# Nanobody variants against a bacterial glutaredoxin

The binder covers a mostly helical surface on a glutaredoxin from Gammaproteobacteria. One side offers aromatic and small hydrophobic side chains among basic residues. The other is an acidic stretch interrupted by a phenylalanine and two alanines.

Target sequence: MTDSDNNNAPAAGIVMYESNWCGFCRAARRLLQSKGWEYESRMVDGDAALRSEMQERSGRTSVPQIFFGDQHIGGFDDMAALESDGELDDAYASIK

Starting nanobody (VHH): QLQLVESGGGLVQAGGSLRLSCTASGSISFMGWFRQGPGKEREFVAYIILKRGRTYYADSVKGRFTISRDNAKNTLYLQMNSLKSEDTAVYYCAAYVRGRGGSIVWGKGTRVTVSS

All structures and outcomes here are computed predictions, and no binding has been measured. Numbering runs sequentially along each chain and follows no antibody scheme. Replacements are always in the binder, and each variant is compared with the parent, the best design so far.

## 1. R52->K

Binder R52 lies against target E83, forming a salt bridge with its side chain and a hydrogen bond to its backbone. After R52->K, the binder is predicted to hold the target more loosely than the parent does.

The variant has no reliable pose. Lysine keeps the charge, but may be unable to bridge side chain and backbone as arginine's guanidinium does here. R52 stays.

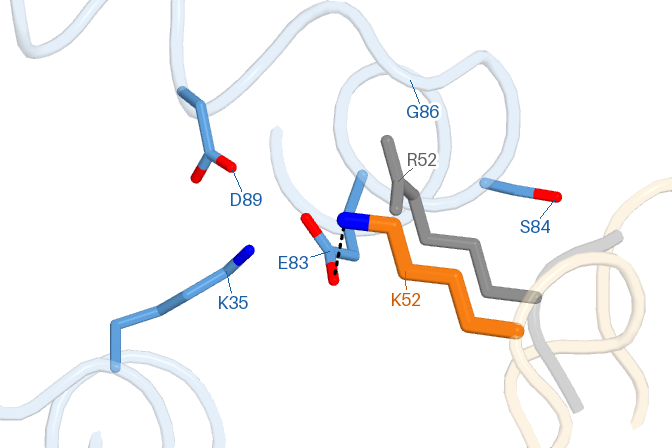
R52->K near target E83 and S84, with the old side chain gray, the new one orange and target residues blue. Here and below, any dashes link polar atoms that lie close in one sampled model; a bond that most other predictions lack is treated as absent in the text.

## 2. F30->Y

Binder F30 rests on target F76, D77 and A80. The prediction classifies F30->Y as strongly affinity-reducing.

No dependable complex emerges. The added hydroxyl may crowd this largely nonpolar patch or be buried without a partner. The parent is unchanged.

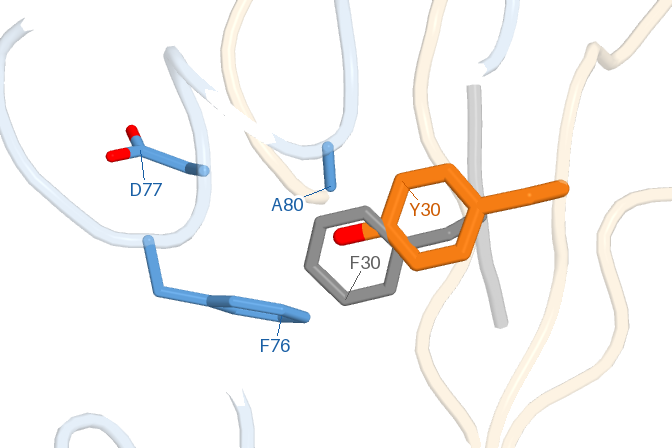
F30->Y beside target F76, D77 and A80.

## 3. R52->N + Y56->K

Binder R52 pairs with target E83, while binder Y56 covers target R30, L31 and S34 and hydrogen-bonds to that serine. It seems from the model that this pair, placed in the parent, is very unfavorable to binding.

Neither new side chain can be placed with confidence. Losing both a salt bridge and an aromatic surface could explain the drop, but their shares are unknown. Both replacements are discarded.

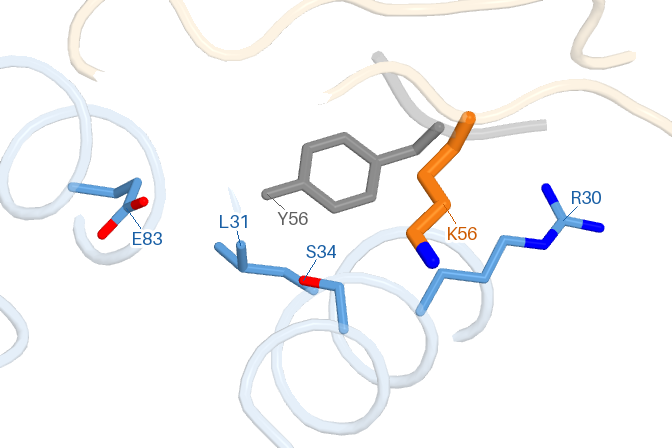
Y56->K with target R30, L31, S34 and E83.

## 4. F30->A + R54->S

Binder F30 occupies the patch around target F76. Binder R54 forms a salt bridge with target E83, close to the like charge of target K35. After both replacements, the modelled hold is far looser than the parent's.

The pose is uncertain. Alanine probably leaves the patch unfilled, and serine cannot keep the salt bridge, so either could contribute. Neither is kept.

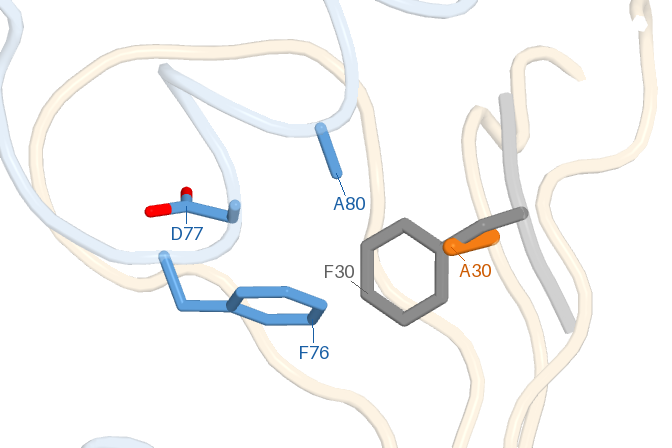
F30->A facing target F76, D77 and A80.

## 5. R52->K + Y56->E

Binder R52 engages target E83, and binder Y56 spans target R30, L31 and S34. The computed classification for this pair is affinity-reducing.

No trustworthy pose shows whether glutamate reaches target R30. Since R52->K already costs something alone, the effect of Y56->E remains unclear. The parent stands.

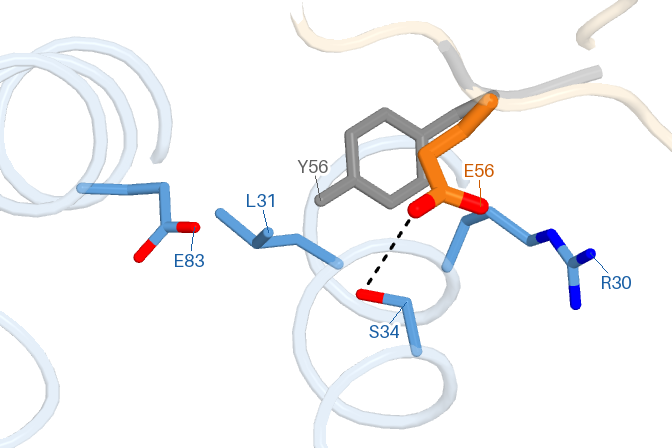
Y56->E near target R30, L31, S34 and E83.

## 6. F30->L + R52->K

Binder F30 contacts target F76, D77 and A80, and binder R52 contacts target E83. Placed in the parent, these replacements appear unfavorable to predicted binding.

The new contacts are unresolved. R52->K could account for the loss by itself, so this says little against leucine. The starting design remains the parent.

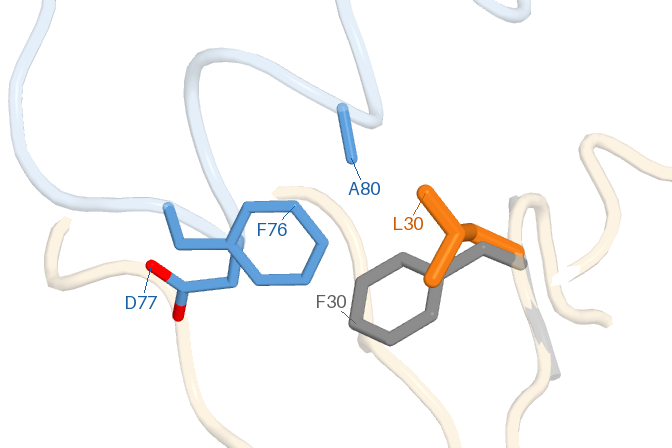
F30->L, laid onto the parent's pose, with target F76, D77 and A80.

## 7. S29->T

Binder S29 touches target A81, and its backbone hydrogen-bonds to target S84. After S29->T, the binder is expected to hold on about as tightly as the parent does.

Threonine still meets target A81 but lacks the hydrogen bond. Elsewhere, binder F34 and I49 gain contacts and binder Y96 loses one, so small shifts may cancel. The replacement is not adopted.

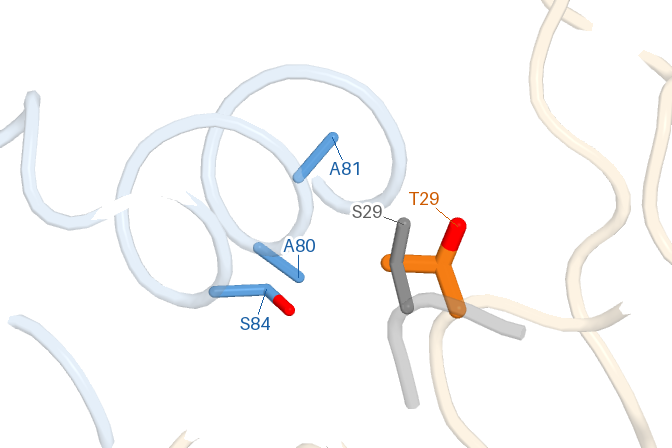
S29->T beside target A80, A81 and S84.

## 8. Y96->I

Binder Y96 sits against target D77 and A81. This variant's predicted classification is affinity-enhancing.

Isoleucine keeps the contact with target D77, while both it and binder S29 lose target A81. These contacts do not explain the gain, though a compact side chain may fit more easily. Y96->I enters the parent.

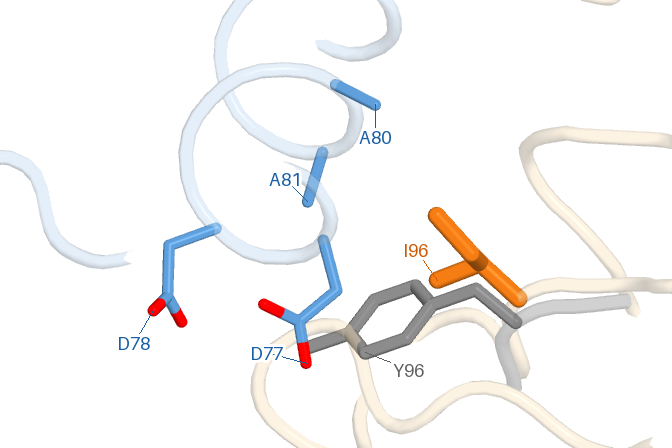
Y96->I with target D77, D78, A80 and A81.

## 9. Y47->L

In this parent, binder Y47 presses on target A27 and F76 and hydrogen-bonds to the backbone of target A27 and L31. The model suggests that Y47->L is highly unfavorable to binding.

No reliable arrangement is found. Leucine has neither the ring nor the hydroxyl, and probably removes an anchor on the helix. Y47 stays.

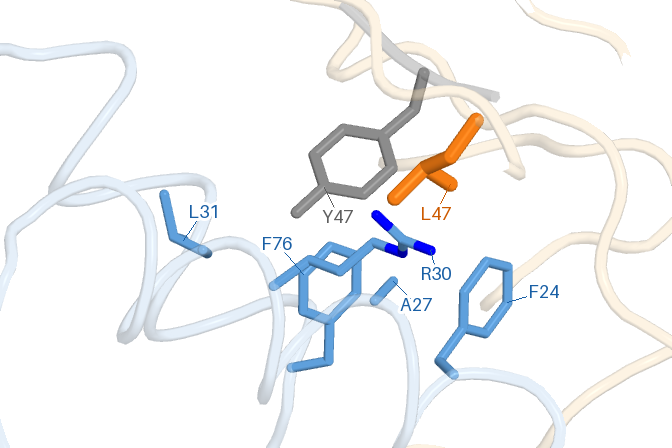
Y47->L among target A27, L31 and F76.

## 10. S29->I + G102->P

Binder S29 makes a backbone hydrogen bond to target S84, and binder G102 only grazes target D77. After both replacements, the binder is predicted to grip much more tightly than the parent does.

I29 now rests on target A81, and P102 on target D77 and D78. Binder I49 gains target L31, although the hydrogen bonds from binder positions 29 and 56 disappear, as does the packing of binder K51 on target S84. Added nonpolar surface and a stiffer loop may outweigh those losses, but neither replacement can be credited alone. Both carry forward.

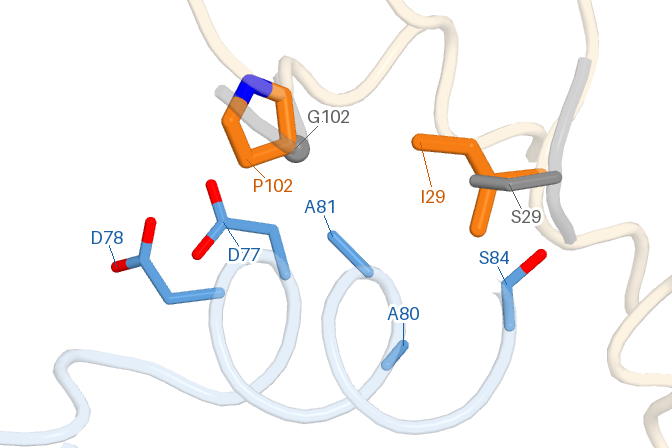
S29->I + G102->P along target D77, D78, A81 and S84.

## 11. Y47->V + Y56->F

Binder Y47 contacts target A27 and F76, with a hydrogen bond to the alanine's backbone. Binder Y56 lies across target R30, L31 and S34. The pair is computed to be strongly affinity-reducing.

F56 preserves the old packing, whereas V47 scarcely reaches target A27. This points toward position 47, although contacts also shift elsewhere and the replacements are not separated. Both are dropped.

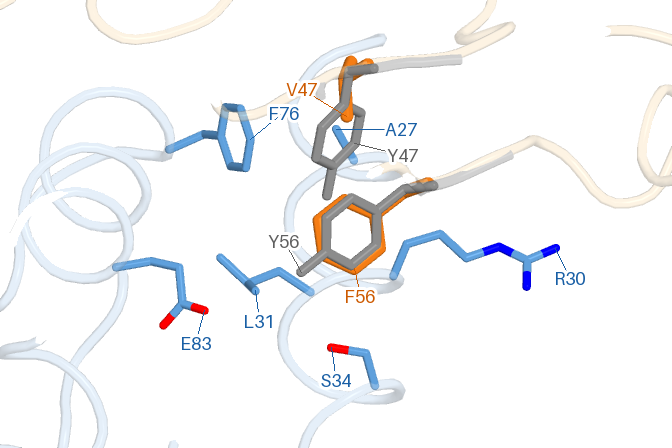
Y47->V + Y56->F with target A27, R30, L31, S34 and F76.

## 12. R52->K + R54->S

Binder R52 now only skims target residues E83 to G86, and binder R54 sits near the positive charge of target K35. In this parent, the pair seems inconsequential for predicted binding.

K52 forms a salt bridge with target E83 but also approaches target K35, while S54 makes no lasting contact. Attraction and repulsion may roughly balance. The parent keeps both arginines.

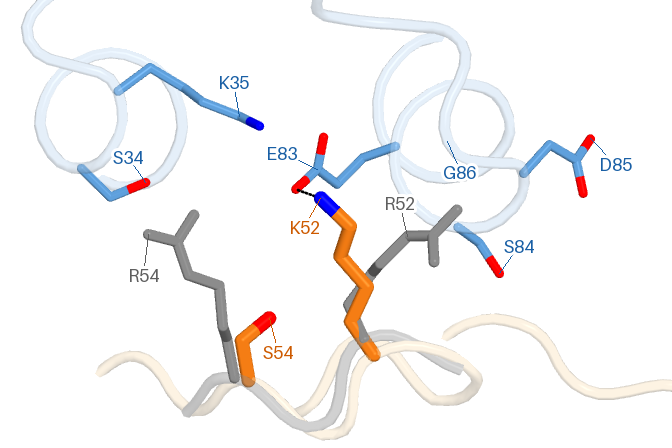
R52->K + R54->S near target K35, E83 and S84.

## 13. I49->L

Binder I49 nestles among target L31, A80, E83 and S84. After I49->L, the computed hold is looser than the parent's.

Leucine retains only target E83. Binder L50 loses its backbone hydrogen bond to target S84, though binder K51 gains contact there. Isoleucine's branch near the backbone likely fits this site better, and I49 stays.

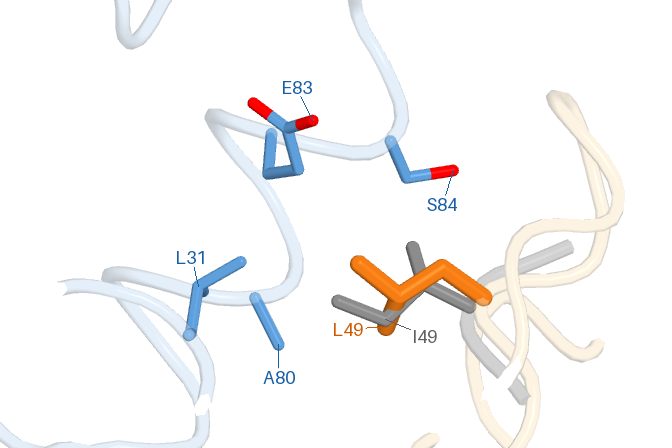
I49->L amid target L31, A80, E83 and S84.

## 14. R52->K

Binder R52 has only glancing contact with target E83, S84, D85 and G86. On this parent, the prediction classifies R52->K as affinity-neutral.

Lysine finds no steady partner and is not retained. The same replacement is costly in variant 1, where arginine has a salt bridge and a hydrogen bond to lose. Its value apparently depends on the surrounding design.

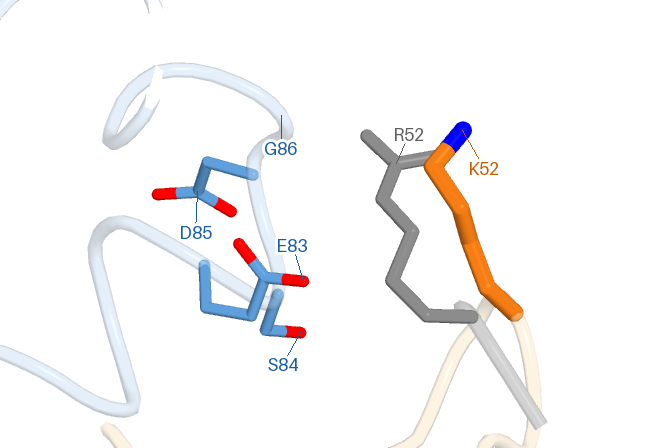
R52->K beside target E83, S84, D85 and G86.

## 15. F30->L + P102->L

Binder F30 leans on target F76, and binder P102 on target D77 and D78. It seems that this pair, placed in the parent, is favorable to modelled binding.

L30 maintains the contact with target F76, and L102 adds target A81 to the two aspartates. Binder R54 regains its salt bridge with target E83, while binder I49 and L50 each give up a contact. Wider coverage by L102 is a plausible reason, but it is not tested alone. Both replacements join the parent.

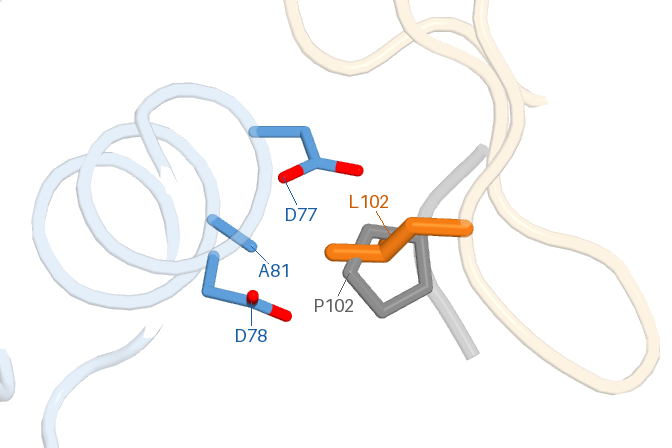
P102->L against target D77, D78 and A81.

## 16. Y47->W

Binder Y47 still contacts target A27 and F76 and hydrogen-bonds to the alanine's backbone. After Y47->W, the binder is predicted to hold on far more loosely than the parent does.

Tryptophan touches the same residues without the hydrogen bond. Together with the leucine and valine variants, this suggests that the site favors tyrosine's particular shape and hydroxyl. Y47 is retained.

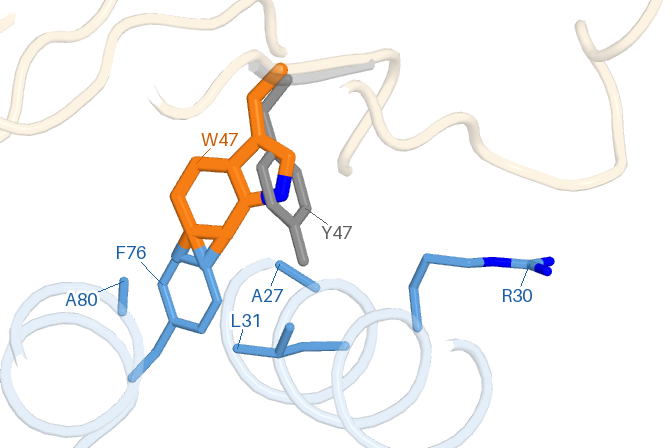
Y47->W with target A27, L31 and F76.

## The final design and what the target favors

Variant 15 is the best overall, with much stronger predicted binding than the start and a confidently modelled interface. It carries S29->I + F30->L + Y96->I + G102->L.

Final sequence: QLQLVESGGGLVQAGGSLRLSCTASGSIILMGWFRQGPGKEREFVAYIILKRGRTYYADSVKGRFTISRDNAKNTLYLQMNSLKSEDTAVYYCAAIVRGRGLSIVWGKGTRVTVSS

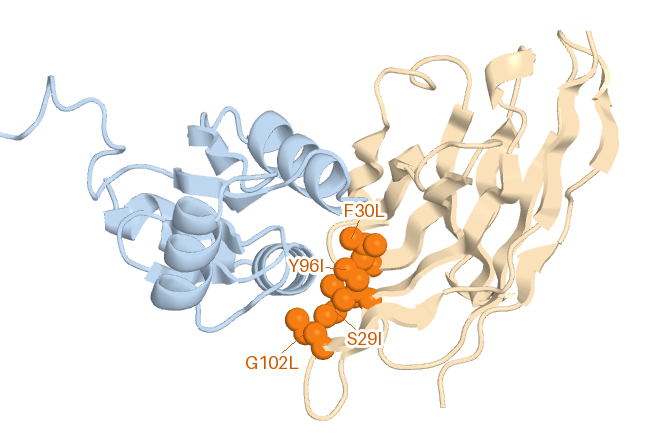
The final complex, with the target pale blue, the binder pale orange and side chains that differ from the start as orange spheres.

The predictions favor aliphatic side chains along target F76 to A81, despite the acidic residues there. Binder I29, L30, I96 and L102 provide this cover, though only I96 has an isolated benefit. They also favor tyrosine at binder position 47, linking target A27 and F76, and isoleucine at 49, against target E83 and S84.

Binder Y56 lays a ring across target R30, L31 and S34, but is only ever replaced alongside another residue. Other contacts are modelled but never varied: binder F34, I104 and W106 surround target F24, while binder D59 and R98 form salt bridges with target R30 and D85, respectively. Binder positions 52 and 54 look more tolerant once R52 is only loosely engaged.

The predictions argue against replacing binder Y47, placing tyrosine at 30 or placing leucine at 49. With less certainty, because the replacements are paired, they also disfavor alanine at 30 and a charged side chain at 56.